Changing a minibinder against an Actinomycetes OB-fold protein

The target is a Zn-ribbon domain-containing OB-fold protein from Actinomycetes.

Target sequence: MTRAMPAARAMASRPSLEDLAVLGVRPAITPESKPFWDAAAQSRLVVERCDDCGLHVFPPRGICRRCLGRSLSWVDVAPPAVLHAFTHNHHPWAPGLGVYTVGLVELPEHDRIRMVGVLDQLEREPRIGDLLDFTFTPFSEGLTRIGFVPWLGA

Starting binder sequence: GRAQIHIVRARTLADALEALEQLREAGGLPPLVIVEVRRRPDGPVVVAMPREDLDDADRARGRELLERQ

Computed backbone of the complex, before any changes:
């Protein structure tokens, strides 16, 4: 609990997408995860795929959890993602910020691996199974946070 | 009074608990305690709050939010 918050400007009196990103998911930036964050900065969602057995894996750890192979390649993910679970998070001390929603989403074409991100642009209560598109929001020096929005595609 | 409140929705209780743990880890949050669970035909609703001194007002607010689900 002693970790410094992002600059007060991100938390203060102006709720924004950046405020939600700061409150949502803390990036784990390691040598193994850096390509994921670099791709996010270019508006690309990527996951690892084992070169030996073909399993898709997330979070990126440089090793396949199924066959223990260490040769993995990064692959691009296209929407939609599928909403597997979600939380409404209430902050009573920040009434202007109100409620924000975080989703646990699945990637159906990538072995149903799961990841967490803020749900934004919601026009109604989310439902398990909703289809989601990706958003990419810059929020700190060179870092981009990935979020999810209702999928309007055809 | 000031406890952050998490209202979790999923298809099963196991999925709700998994989602809650992944949210906690992703957000760097302290341990959460489950204060209410309501089962519904389309899946459980779980209310969780940080493991701090929770008071009656915190629990009442959690129950109120749960009833809107």
């Amino acid at each position: 609990m002693t970790r410094a918050m992002p600059a007060a400007r991100a938390m203060a009196s102006r709720p924004s997408l950046e405020d939600l990103a700061v409150l949502g998911v803390r990036p784990a930036i390691t040598p193994e995860s850096k390509p994921f964050w670099d791709a996010a900065a270019q508006s690309r969602l990527v996951v690892e795929r084992c070169d030996d057995c073909g399993l898709h894996v997330f979070p990126p750890r440089g090793i396949c959890r199924r066959c223990l192979g260490r040769s993995l390649s990064w692959v691009d993910v296209a929407p939609p993602a599928v909403l597997h679970a979600f939380t409404h998070n209430h902050h009573p001390w920040a009434p202007g910020l109100g409620v924000y929603t975080v989703g646990l989403v699945e990637l159906p074409e990538h072995d149903r691996i799961r990841m967490v991100g803020v749900l934004d642009q919601l026009e109604r209560e989310p439902r398990i199974g909703d289809l989601l598109d990706f958003t990419f929001t810059p929020f700190s020096e060179g870092l981009t946070r990935i979020g999810f929005v209702p999928w309007l595609g055809a | 009074g000031r406890a952050q409140i998490h209202i979790v929705r999923a298809r099963t209780l196991a999925d709700a608990l998994e989602a809650l743990e992944q949210l906690r880890e992703a957000g760097g949050l302290p341990p959460l305690v489950i204060v209410e669970v309501r089962r519904r035909p389309d899946g459980p609703v779980v209310v969780a709050m940080p493991r701090e001194d929770l008071d009656d007002a915190d629990r009442a607010r959690g129950r109120e939010l749960l009833e809107r689900q």

All structures and binding effects described here are computed estimates, with no experimental test behind them.

What happens when the starting binder takes I7M/Q69E? Predicted binding is greatly reduced, and the mutant has no reliable bound structure. The binder's I7 lies in its first strand and hydrogen-bonds, backbone to backbone, with target H88, which the terminal Q69 only grazes. Methionine lacks the branching that suits isoleucine to a strand, so it may loosen this pairing, although the added charge could also matter. The starting design remains the current lead.

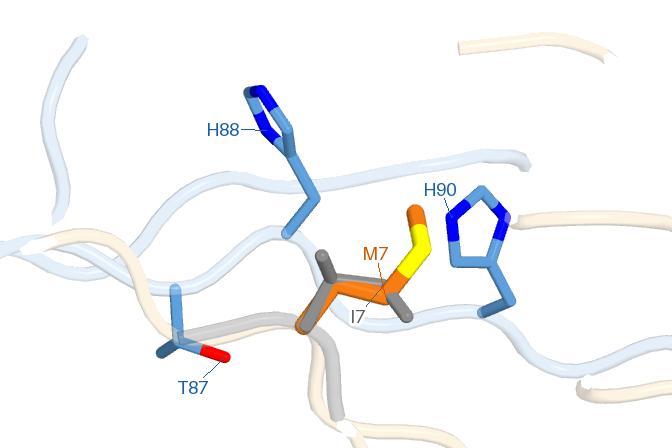
I7M is shown near target T87, H88 and H90, with the old side chain gray, the new one orange and target residues blue. These views use one predicted model apiece and draw its polar contacts as dashes; the text follows the consensus of the predictions, so the two can differ.

How does R11E/E18I fare? It is predicted to diminish binding sharply, leaving the binder's placement uncertain. In the current lead, loop residue R11 rests against target I128, and E18, in the first helix, forms a salt bridge with target R114. Isoleucine cannot make that bridge, and glutamate offers I128 a shorter chain, so either change could be costly.

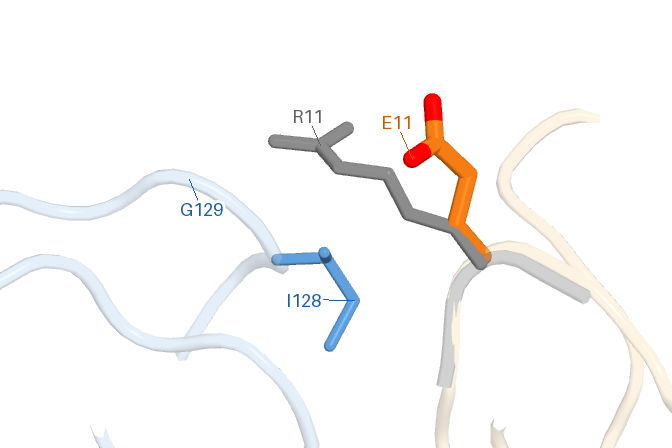
R11E is shown with target I128 and G129.

What does R2Y/H6K/A26E/G28E do? Computed binding goes far down, with no dependable docking. The binder's R2 lies against target W93, H6 hydrogen-bonds to target N89, A26 meets target V25 and V116, and G28 has no steady partner. A charge beside two valines is one plausible problem, and replacing the H6 ring is another.

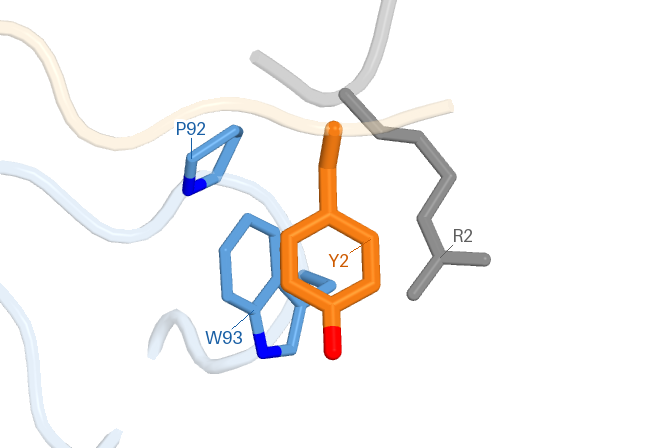
R2Y, overlaid on the earlier design's pose, is shown with target P92 and W93.

And R2E/H6F/I7K/A26F? This mutant is predicted to destabilize the complex severely, and its position cannot be trusted. Phenylalanine cannot reproduce the side-chain hydrogen bond available to binder H6, while lysine puts a charge in the middle of the pairing strand. The changes facing target W93 and the valines further obscure the cause.

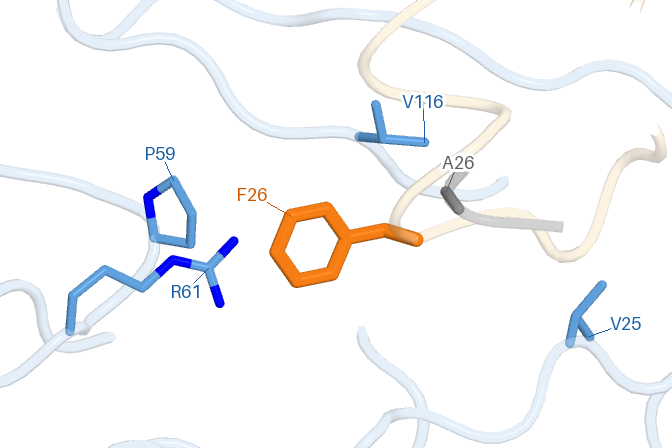
A26F is shown with target V25, P59, R61 and V116.

Where does R2A/V8I/Q22Y/P30F lead? Predicted binding is heavily reduced, and no convincing complex emerges. Binder V8 sits against target T87 and Q22 against target L104, so their larger replacements may crowd the interface. The mutant also trims the side chain next to target W93 and alters a loop proline with no lasting contact.

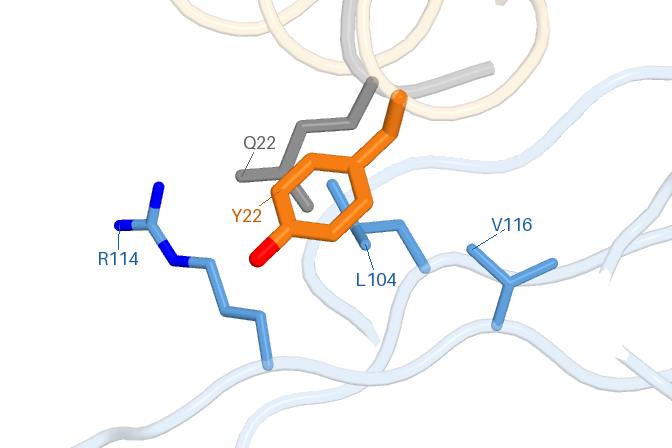
Q22Y is shown with target L104, R114 and V116.

What comes of R2E/V8A? The pair is predicted to boost binding. Binder E2 still leans on target W93, while A8 only brushes target F86 and T87. New contacts join binder A10, L20 and Q22 to target A85, T87 and V116, respectively, although binder A26 loses a backbone hydrogen bond to target R26. A smaller residue at position 8 may let the helix settle closer, but neither change is tested alone. Both are carried forward in what is now the current lead.

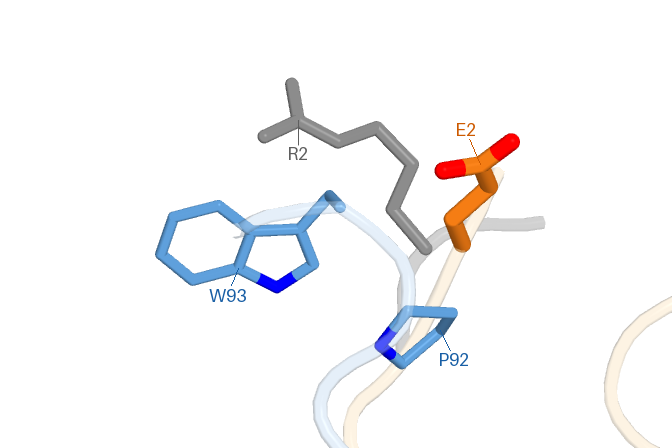
R2E is shown with target P92 and W93.

What is the effect of A26F/L65V? Predicted binding is essentially unchanged. Where alanine made only glancing contacts, binder F26 reaches target V102, V116, V118 and R145 and forms a backbone hydrogen bond with target V25. V65, in the second helix, keeps leucine's contact with target H90. However, binder A19 and Q22 lose touch with target L104, which may offset the gains. Neither change is kept.

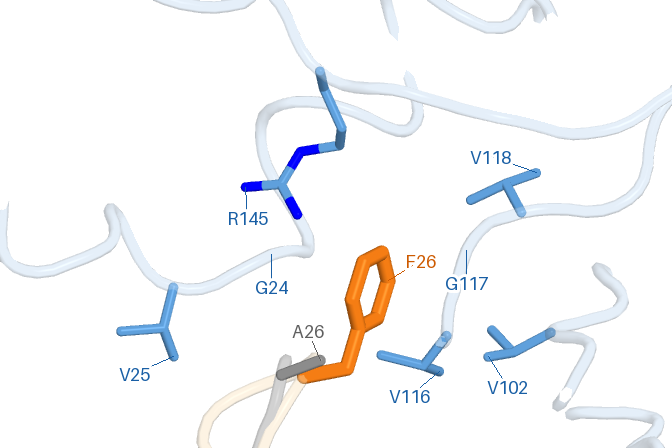
A26F is shown among target G24, V25, V102, V116, G117, V118 and R145.

How about A8Q/A19K? These changes are predicted to be highly damaging, and the bound arrangement becomes uncertain. Both replace small binder residues, A8 near target F86 and T87, and A19 against target L104. Long polar side chains may fit poorly where the binder's strand and helix approach the target together.

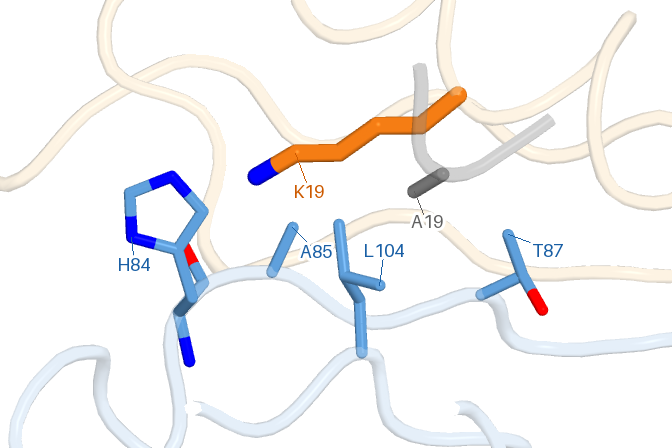
A19K, overlaid on the earlier design's pose, is shown with target H84, A85, T87 and L104.

What follows from I7P/G27F? Computed binding drops steeply, with no credible placement of the binder. Proline has no backbone amide hydrogen, so it would be expected to disrupt the strand pairing that binder I7 makes with target H88. Phenylalanine also adds bulk where binder G27 only skims target V22 and L23.

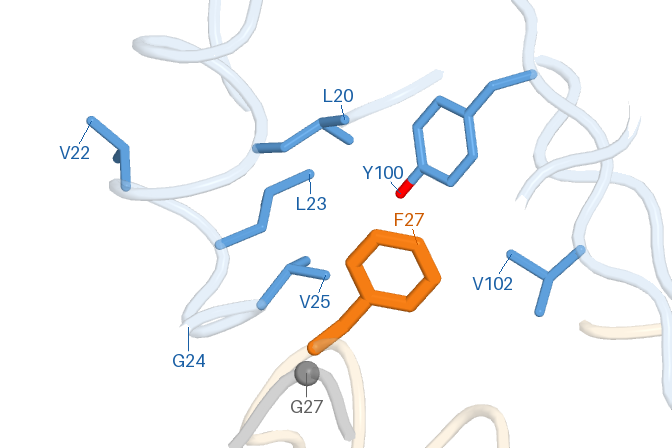
G27F is shown with target L20, V22, L23, G24, V25, Y100 and V102.

How does the complex respond to A19W/L65F? The mutant is predicted to destabilize it. Binder A19 touched only target L104, whereas W19 spreads over the target's A85 to T87, V102 to L104 and V116, hydrogen-bonding to T87 and the F86 backbone. Binder F65 adds target P92 to its H90 contact. Yet the binder shifts, losing hydrogen bonds from its R11 to the target I128 backbone and from its D15 to target H84. The added bulk seems to cost more than it gains, and the current lead stays.

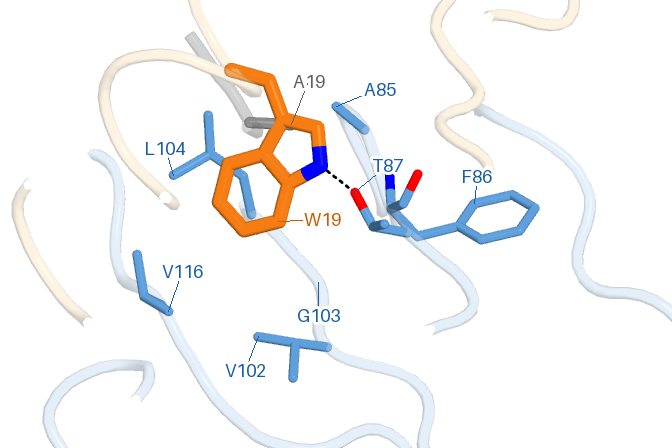
A19W is shown with target A85, F86, T87, V102, G103, L104 and V116.

What about A8P/R11Q/Q22N/L23R? Predicted binding is reduced by a wide margin, and the docking is unreliable. Proline may distort the binder's strand, and shorter residues at 11 and 22 may fall short of target I128, L104 and V116. Binder L23 nestles against target T87, N89 and V102, a site where arginine's charge could be hard to accommodate.

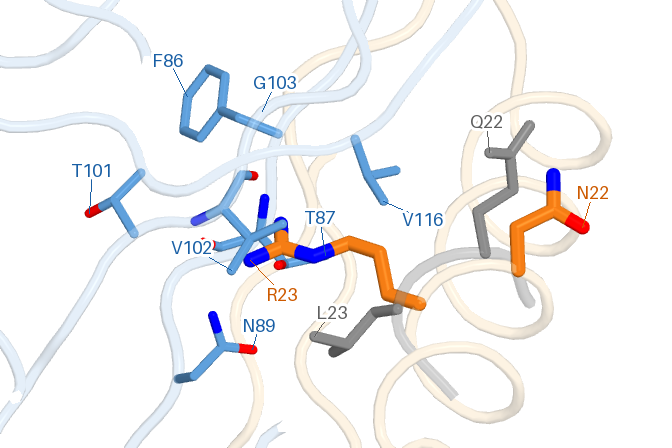
L23R and Q22N, overlaid on the earlier design's pose, are shown with target F86, T87, N89, T101, V102, G103 and V116.

What does L17R/Q22R/E25R/G27E bring to the first helix? It is predicted to be advantageous. Binder R22 keeps glutamine's contacts with target L104 and V116 and adds a hydrogen bond to the target R114 backbone. Arginine seems suited here, with a long stem for nonpolar neighbors and a tip that donates hydrogen bonds, though its share of the gain is unknown.

Binder R17, like the leucine before it, has no steady partner, and R25 newly grazes target V25. Binder E27 lightly meets target V25, Y100 and V102, while binder L20 loses target T87. All four changes join the current lead.

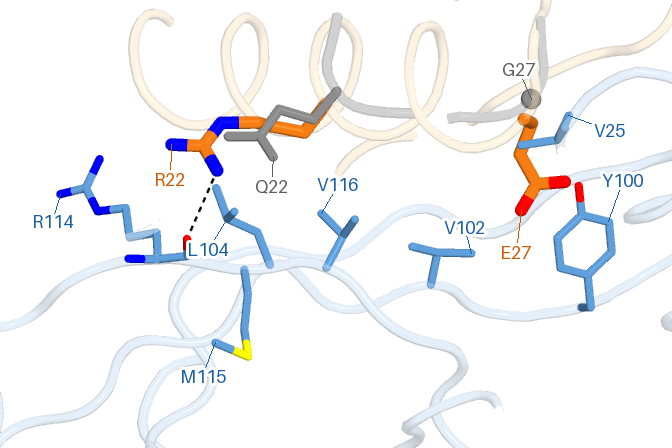
Q22R and G27E are shown with target V25, Y100, V102, L104, R114, M115 and V116.

What happens with A8D/E52D? Computed binding goes down sharply, and no trustworthy complex forms in the model. Binder E52 lies in a loop without stable target contact, so suspicion falls on position 8. Aspartate favors strands poorly and would bring a charge close to target F86 and T87.

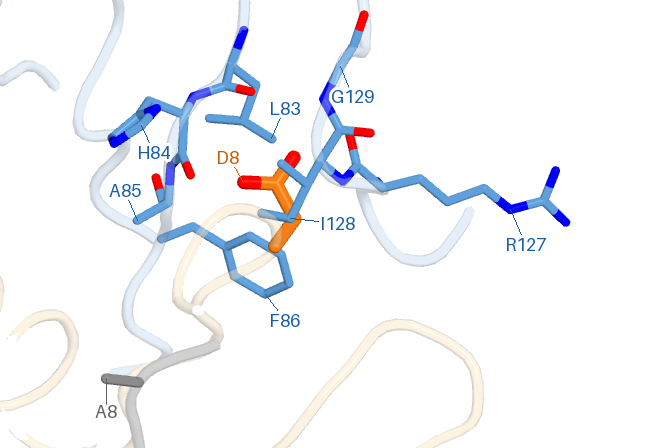
A8D, overlaid on the earlier design's pose, is shown with target L83 to F86 and R127 to G129.

How does E2N/R9Y compare? It is predicted to be tolerated, with no clear gain. Binder Y9 preserves arginine's backbone pairing and contact with target F86, trading the salt bridge to target E125 for contact with target H88. Binder N2 meets target W93 more fully than glutamate does in the current lead. Binder R61 gains target P92, while binder A10 loses target A85. These exchanges appear to balance, and the mutant is set aside.

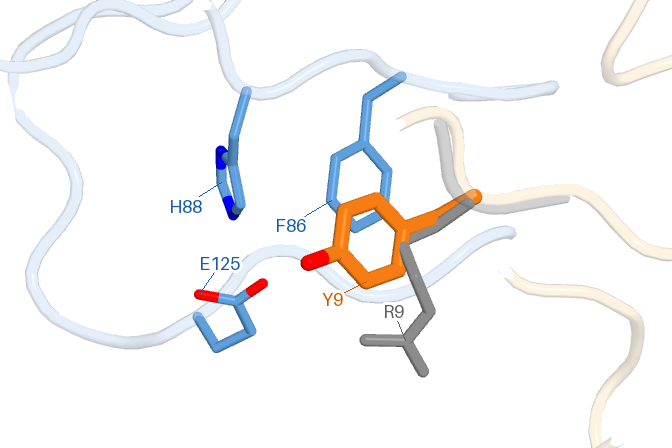
R9Y is shown with target F86, H88 and E125.

And I5S/Q69T? The pair is predicted to diminish binding. Binder S5 retains the backbone hydrogen bond to target H90, but binder L65 no longer touches that histidine. T69 gives up glutamine's faint contacts with target H88 and E125. Isoleucine may help hold this end of the interface together in a way that small, polar serine cannot.

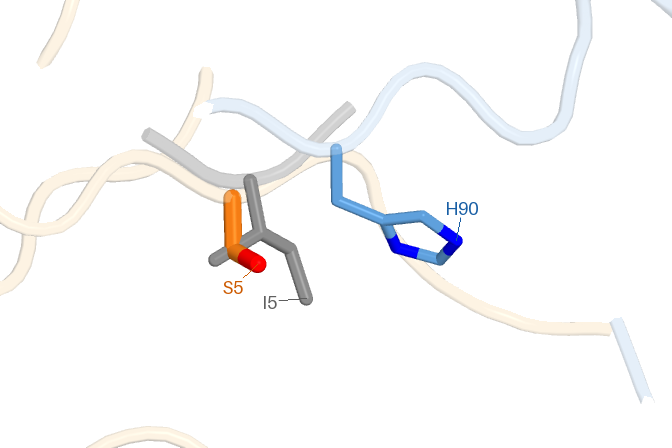
I5S is shown with target H90.

What does D15E/E52D do? Predicted binding is about the same, and the current lead stands. Binder E15 touches and hydrogen-bonds to target H84 just as aspartate did, though binder A10 loses target A85 and binder R11 loses its bond to the target I128 backbone. Binder position 52 still has no steady partner. Tolerance of E52D here points to A8D as the likely cause of the earlier loss.

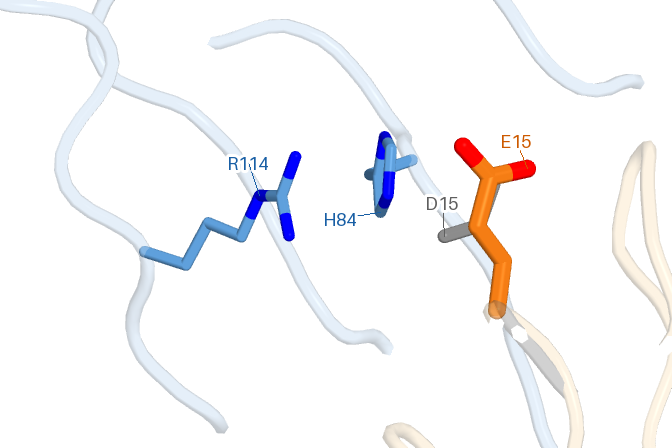
D15E is shown with target H84 and R114.

What results from I7R/E18N/A26L/L65K? It is predicted to be severely damaging, with the binding geometry left in doubt. Binder I7 and L65 both rest against target H90, and both become positively charged. Asparagine cannot keep binder E18's salt bridge to target R114. Leucine at 26 is a less obvious suspect, since a mutant with phenylalanine there was tolerated.

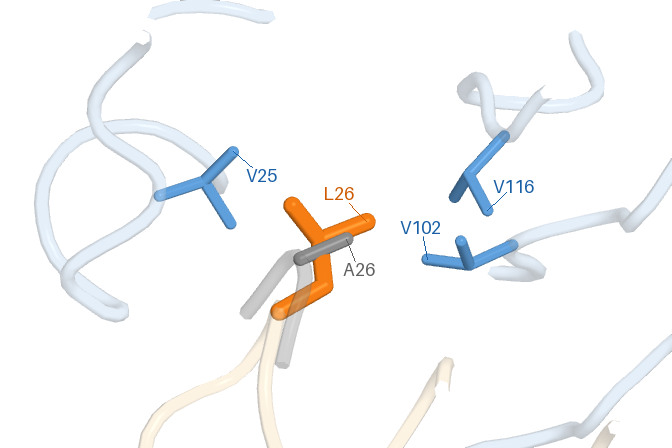
A26L is shown with target V25, V102 and V116.

How does R9M/E27V/D53G/L65F fare? Computed binding goes far down. Binder M9 keeps its pairing and contact with target F86 but loses the salt bridge to target E125, without the H88 contact that tyrosine supplied. Binder V27 turns from glancing contacts to lie against target L23 and G24, F65 still meets target H90, and position 53 stays clear of the target. These modest differences do not explain so large a drop.

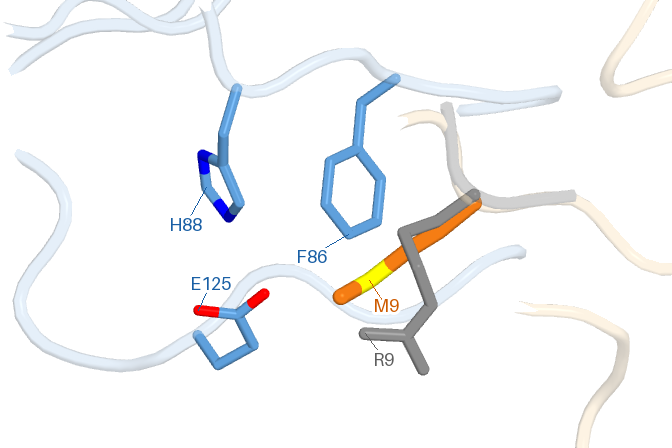
R9M is shown with target F86, H88 and E125.

What about G28P/E52Q? Predicted binding is greatly reduced, and the binder has no well-defined placement. Its G28 only brushes target V25 and its E52 has no steady partner, so contacts offer little explanation. Glycine just past a helix often adopts backbone angles that proline cannot, so the problem may lie in the binder's own shape.

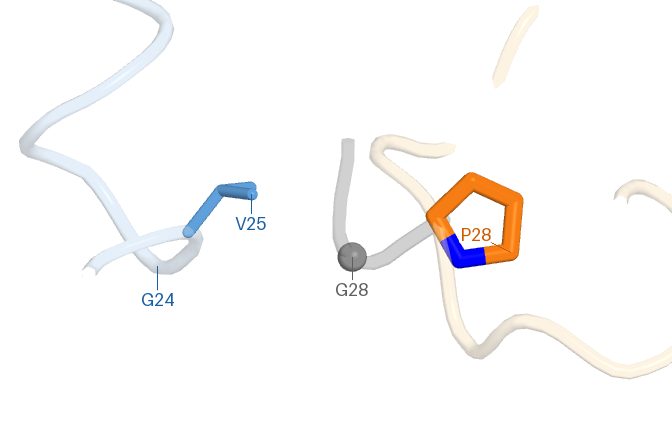
G28P, overlaid on the earlier design's pose, is shown with target G24 and V25.

The best design overall is the current lead, carrying R2E/V8A/L17R/Q22R/E25R/G27E. Its predicted binding is greatly improved over the start, and its interface is modeled with confidence.

Final binder sequence: GEAQIHIARARTLADAREALERLRRAEGLPPLVIVEVRRRPDGPVVVAMPREDLDDADRARGRELLERQ

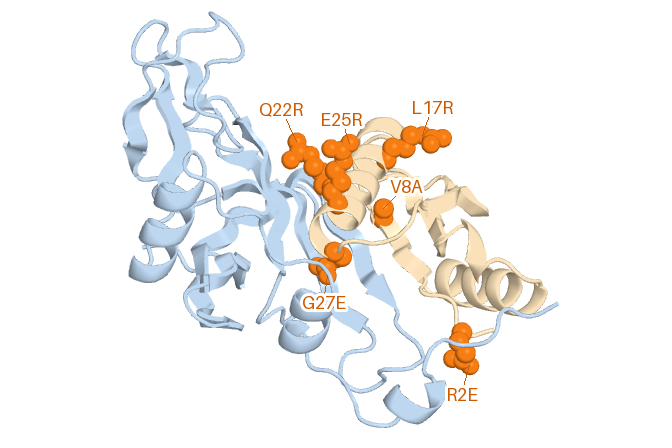
The final complex is shown with the target pale blue, the binder pale orange and side chains that differ from the start as orange spheres.

What, then, does this target want? The predictions favor a binder strand whose positions 5, 7 and 9 pair through the backbone with target H90, H88 and F86. They favor isoleucine at 5 and 7, histidine at 6 to hydrogen-bond with target N89, and a small alanine at 8. Position 9 takes arginine for target E125, or tyrosine against target F86 and H88. On either side, binder Q4 and R11 hydrogen-bond to target H91 and the I128 backbone.

On the binder's first helix, the predictions favor acidic residues at 15 and 18 for target H84 and R114, alanine at 19 against target L104, arginine at 22 across target L104 and V116, and leucine at 23 beside target T87 and V102. On the second, leucine or valine at 65 covers target H90.

Because every mutant combines changes, single-position preferences remain inferences. With that caution, the predictions argue against proline in the strand or at 28, charge at 7, 8 or 23, and bulk at 8 or 19, where extra reach may displace the contacts already in place.